# Antibody mutations at the interface with IGFBP-2

The target was the IGFBP N-terminal domain of pig (Sus scrofa) insulin-like growth factor-binding protein 2.

Target sequence: VLFRCPPCTPESLAACRPPPAAPPSAGAGPAGDSRAPCELVREPGCGCCSVCARLEGERCGVYTPRCAQGLRCYPHPGSELPLQALVLGEGTCEKR

Starting antibody Fv, numbered sequentially along each chain: VH: EVQLVQSGAEVKKPGSSVKVSCKASGGGFLDHAISWVRQAPGQGLEWMGAILPYFFVSNYAQKFQGRVTITADESTSTAYMELSSLRSEDTAVYYCARVGFFELLLEYWGQGTLVTVSS VL: NFMLTQPHSVSESPGKTVTISCTRSSGSIGSGPVQWYQQRPGSAPTTVIYEDSNRPSGVPDRFSGSIDSSSNSASLTISGLKTEDEADYYCQSAEFNRPIFVFGGGTKLTVL

Every structure and every effect on binding described here was predicted by computation rather than measured.

## The heavy-chain loops and CDR-L1

The first mutant changed Y to E at position H:54 and E to I at position H:103 (H: and L: mark the heavy and light chains; target residues have no prefix). H:Y54 had rested against R66 and R72 and hydrogen-bonded to the C67 backbone, while H:E103 had touched V1, L2 and F3. The mutant ranked level with the start, which remained the running best. H:E54 formed a salt bridge with R66, and H:I103 kept only V1. The new charge pair may have offset the lost packing.

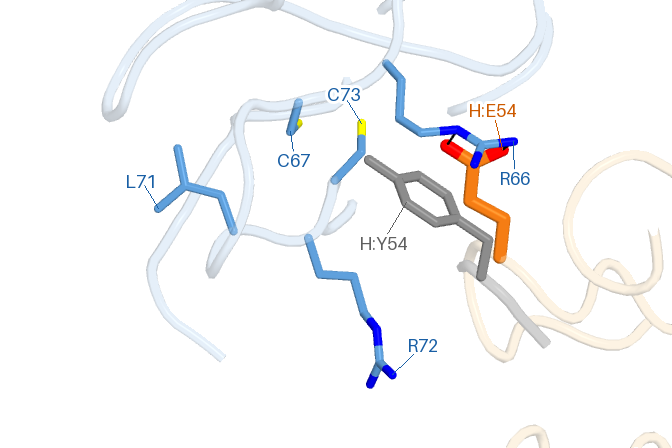
Y to E at position H:54 near R66, C67 and R72, with the old side chain gray, the new one orange and target residues blue. In every panel, a dashed line is a polar contact in that particular model; the text goes by what most predictions agree on, which may be fewer bonds.

Next came V to M at position H:57, where valine had touched L83 and L86. The ranking hardly moved, and the mutation was set aside. Methionine met P82 and L83, apparently trading one hydrophobic contact for another.

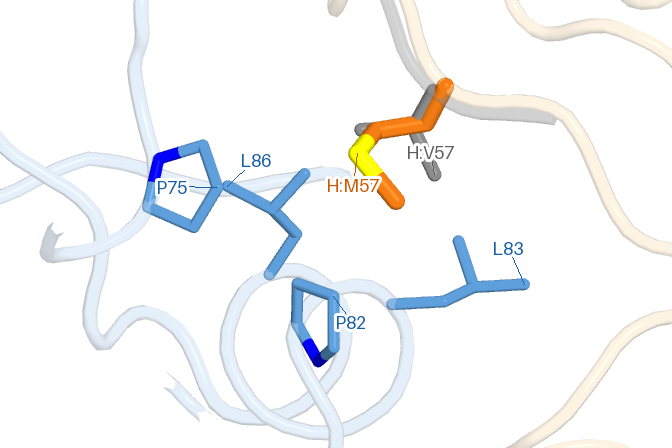
V to M at position H:57, beside P75, P82, L83 and L86.

The third mutant paired L to W at position H:104 with G to Q at position L:32. Neither original residue had made steady contact with the target. It ranked about the same and was not kept. Its pose was too uncertain to interpret.

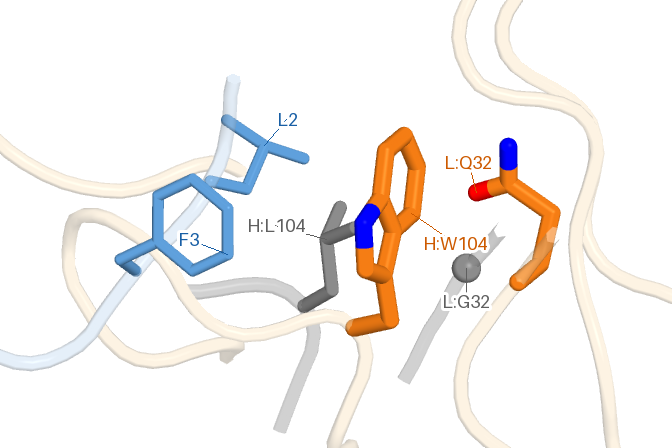
L to W at position H:104 and G to Q at position L:32, with target residues L2 and F3.

V to M at position H:57 was then combined with E to D at position H:107. The valine had lain against L83 and L86, and the glutamate had lacked a steady partner. This mutant ranked far higher and became the running best. H:M57 again met P82 and L83, H:D107 touched F3, and H:F101 gained a backbone hydrogen bond to Y63. Since methionine alone had been neutral, the shorter acid probably mattered, perhaps by resettling CDR-H3, although it may have needed the methionine too.

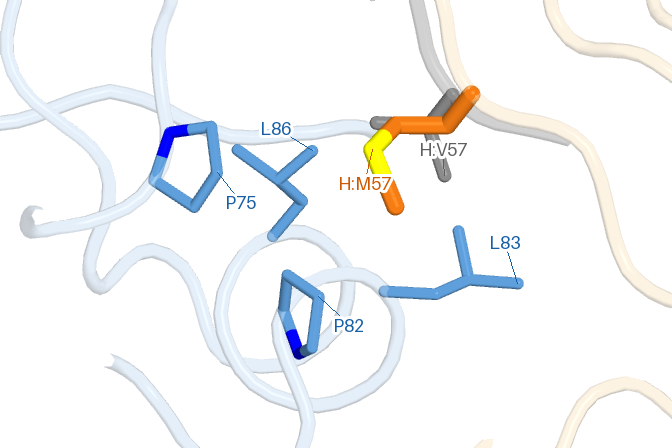
V to M at position H:57 in the double mutant, near P75, P82, L83 and L86.

F to L at position H:102 replaced a ring that had lain against P44, G45 and Y63. The result ranked far lower and was discarded. Leucine kept P44 and G45 but lost Y63, the pose shifted, and the backbone bond from H:F101 to Y63 disappeared. A broad aromatic face seemed to span this patch in a way that a smaller, branched side chain could not.

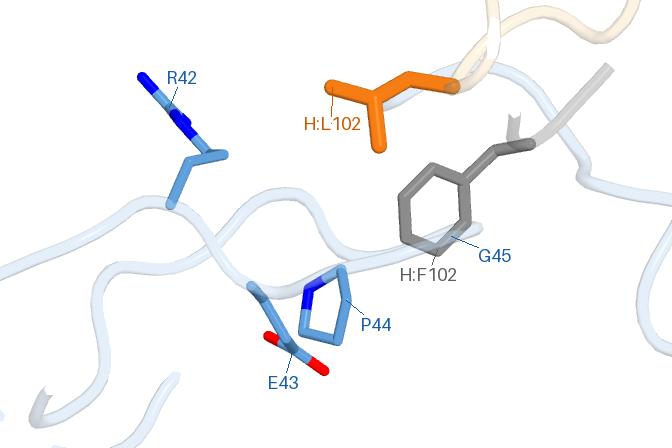
F to L at position H:102 near R42, E43, P44 and G45, with the old binder overlaid on the new pose.

## CDR-L3 and the edge of CDR-H2

F to R at position L:96 altered a residue that had only grazed Y63 and V87. The mutant ranked higher and took over as the running best. Arginine grazed the same two residues, so the contacts did not explain the gain.

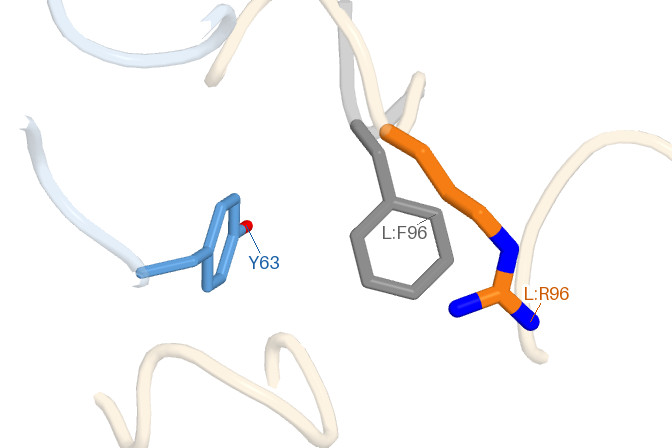
F to R at position L:96, beside Y63.

The following mutation was R to N at position L:98, where arginine had held no lasting contact. With the ranking essentially unchanged, arginine stayed. Asparagine merely brushed Q84, which suggested a peripheral position.

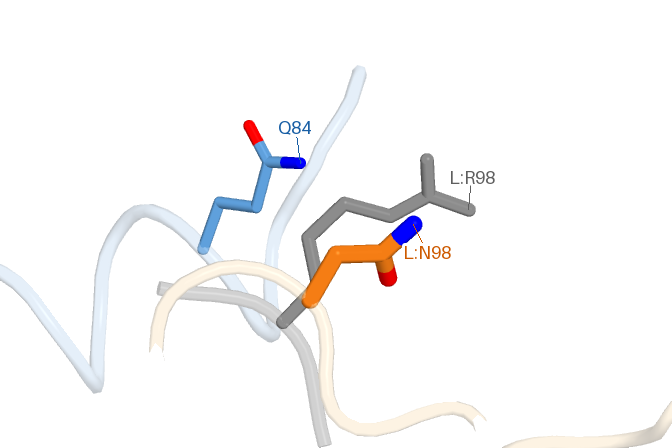
R to N at position L:98, beside Q84.

Three mutations then came together: F to E at position H:56, D back to E at position H:107, and N to L at position L:97. H:F56 had contacted the target's R72, Y74 and R96, H:D107 had touched F3, and L:N97 had skimmed Q84, V87 and L88. The combination ranked slightly higher and was carried forward. H:E56 formed a salt bridge with target R96, H:E107 touched R4, and L:L97 settled against L88. Both the charge pairing and the leucine packing were plausible contributors, but neither was isolated. H:D107 was evidently dispensable in this setting.

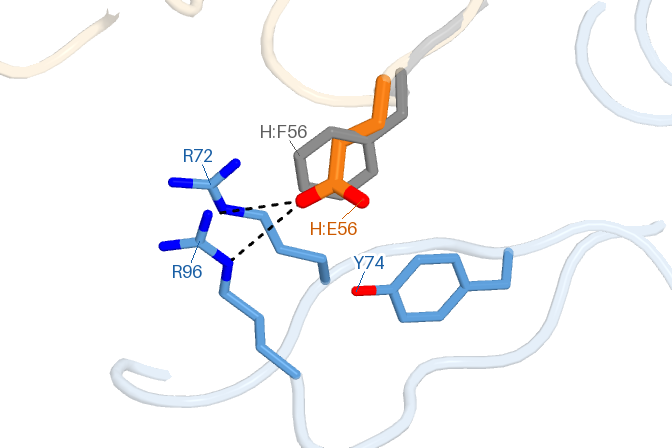
F to E at position H:56, near the target's R72, Y74 and R96.

P to L at position L:99 changed a residue that had sat against L83 and V87 on the target's helix. A slightly higher rank made this the running best. Leucine had the same partners and may simply have fitted their hydrophobic surface more closely.

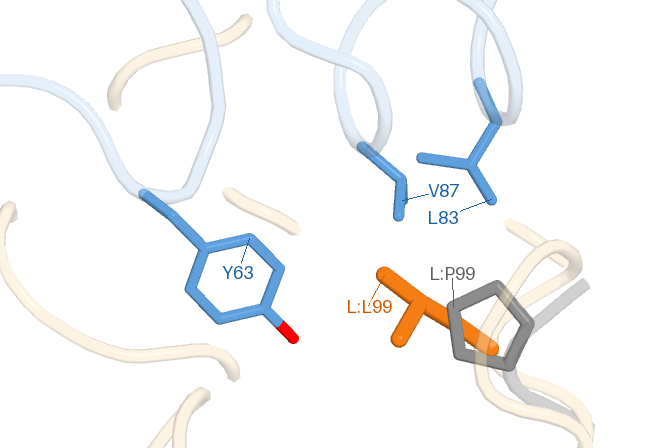
P to L at position L:99, near Y63, L83 and V87.

R to F at position L:96 restored the starting residue where arginine was by then just brushing V87. This mutant ranked far lower, so arginine was retained. Phenylalanine made fuller contact with V87, but the pose shifted, H:N59 left L83, and H:F101 lost its backbone bond to Y63. Both comparisons at this position thus favored arginine, possibly through an indirect effect on how the loops sat.

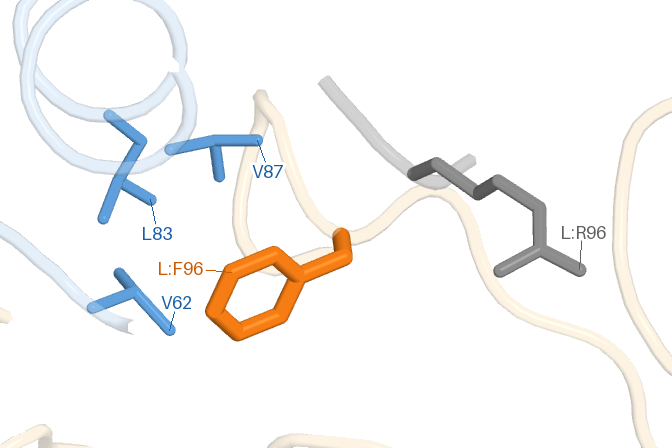
R to F at position L:96 near V62, L83 and V87, with the old binder overlaid on the new pose.

## Around Y63, Q84 and the target's N-terminus

The next mutant joined F to W at position H:101 with Y to A at framework position L:50. H:F101 had contacted V62 and Y63 and made the backbone bond to Y63, whereas L:Y50 had no steady partner. It ranked alongside the running best and was not adopted. Tryptophan preserved all those contacts, suggesting room for a larger ring.

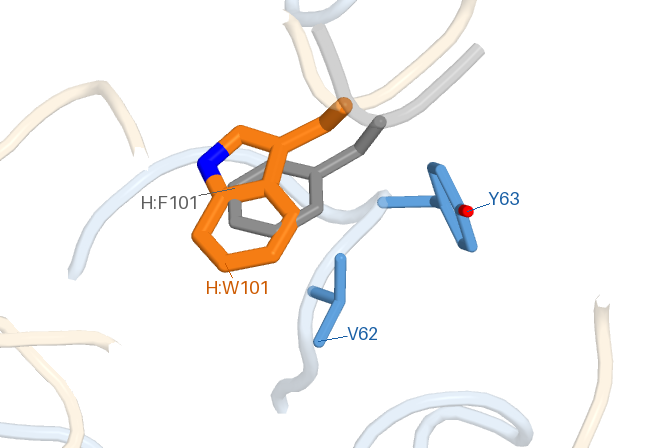
F to W at position H:101, beside V62 and Y63.

L to Q at position L:97 replaced a leucine that had touched Q84 and L88. The rank held steady, and leucine stayed. Glutamine gave up L88 but hydrogen-bonded to Q84, apparently an even exchange.

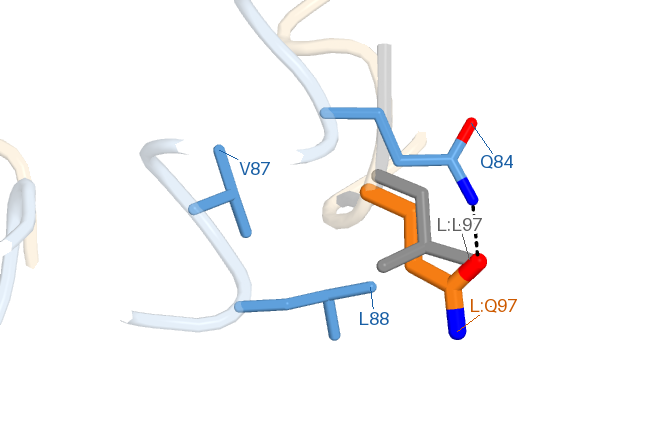
L to Q at position L:97, near Q84, V87 and L88.

Y to W at position H:108 enlarged a residue with no consistent target contact. It ranked about level, leaving the running best in place. Tryptophan reached R4, and other contacts formed with V1 and F3, but H:D31 lost its salt bridge to R66. These changes may have cancelled out.

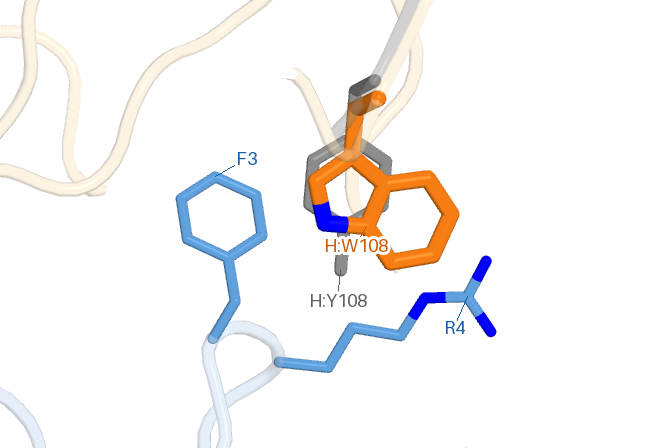
Y to W at position H:108, near F3 and R4.

## Heavy-chain contacts around R66 and the helix

Another mutant combined L to D at position H:30, Y to E at position H:54 and F to L at position H:101. H:L30 had made a backbone hydrogen bond to R66, H:Y54 had engaged R66, C67 and R72, and H:F101 had covered V62 and Y63. It ranked lower and was dropped. Both new acids formed salt bridges with R66, while H:D31 switched from R66 to R42. H:E54 lacked the bond to C67, and H:L101 did not reach V62. Crowded negative charges or lost aromatic packing could have been responsible, but the effects were not separable.

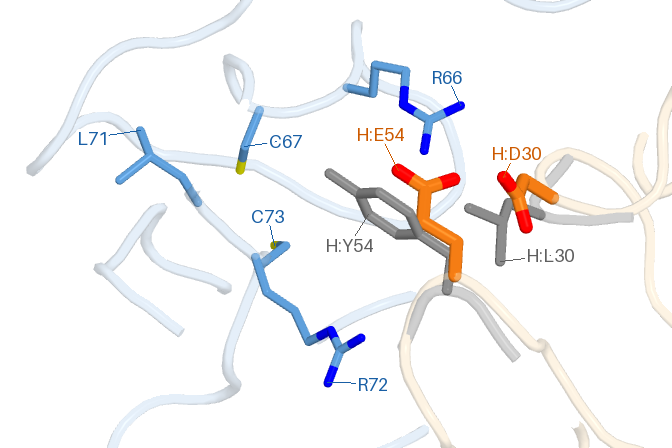
Y to E at position H:54 and L to D at position H:30, near R66, C67 and R72.

M to L at position H:57 replaced a side chain that now spanned P75, P82, L83 and L86. No real change in rank followed, and methionine was kept. Leucine held only P82 and L86, but H:L52 picked up L83, perhaps compensating.

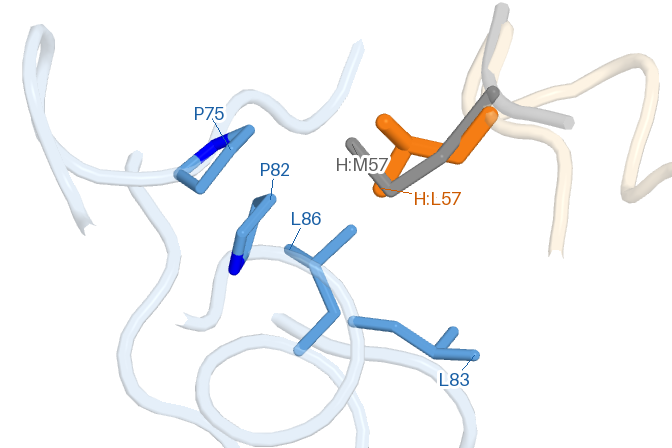
M to L at position H:57, beside P75, P82, L83 and L86.

D to Q at position H:31 was tried with E to V at position H:107 and Y to I at position H:108. H:D31 had formed a salt bridge with R66, H:E107 had grazed R4, and H:Y108 had lacked a stable partner. The mutant ranked far lower and was not retained. H:Q31 only brushed R66, H:V107 touched F3, and H:I108 found no steady contact. H:F101 also lost its packing against V62 and Y63. That loss and the missing salt bridge were likely costs, though no single mutation could be blamed.

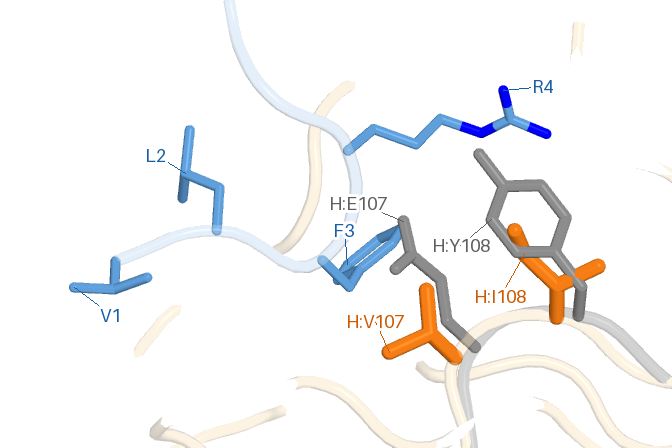
E to V at position H:107 and Y to I at position H:108, near target residues V1 to R4.

## The interface as a whole

The best design overall was the mutant that introduced L:L99. It also differed from the start by H:E56, H:M57, L:R96 and L:L97, and it ranked far higher than the start, with a confidently predicted interface.

Final sequence: VH: EVQLVQSGAEVKKPGSSVKVSCKASGGGFLDHAISWVRQAPGQGLEWMGAILPYFEMSNYAQKFQGRVTITADESTSTAYMELSSLRSEDTAVYYCARVGFFELLLEYWGQGTLVTVSS VL: NFMLTQPHSVSESPGKTVTISCTRSSGSIGSGPVQWYQQRPGSAPTTVIYEDSNRPSGVPDRFSGSIDSSSNSASLTISGLKTEDEADYYCQSAERLRLIFVFGGGTKLTVL

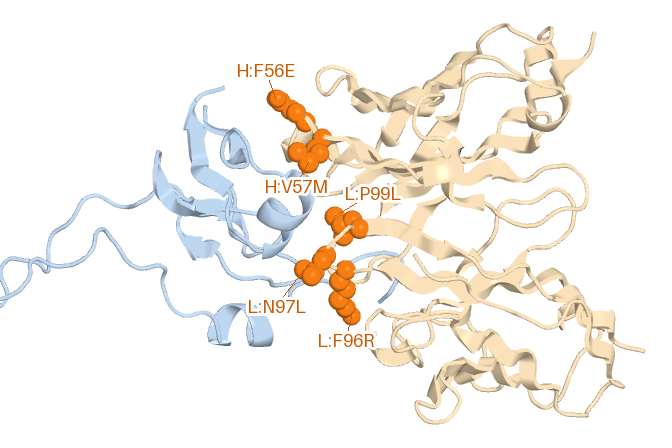
The final complex, with the target pale blue, the binder pale orange and side chains that differ from the start as orange spheres.

The predictions favored a binder that matched three surfaces. The target's arginines R66, R72 and R96 were met by acids at H:31, H:56 and H:74, together with the ring of H:Y54. The patch formed by P44, G45, V62 and Y63 suited aromatics, with F at H:102, F or W at H:101, and a backbone hydrogen bond to Y63. The helical stretch from P82 to L88 took mostly hydrophobic partners: H:F55, M or L at H:57, and L at L:99, with either L or Q at L:97.

The predictions also preferred R to F at L:96, despite its sparse contacts. They argued against shrinking H:F102 to leucine and, less cleanly, against combinations that crowded R66 with acids, removed its salt bridge or loosened the packing of H:F101. Extra contacts with the target's N-terminus were no reliable route to stronger predicted binding.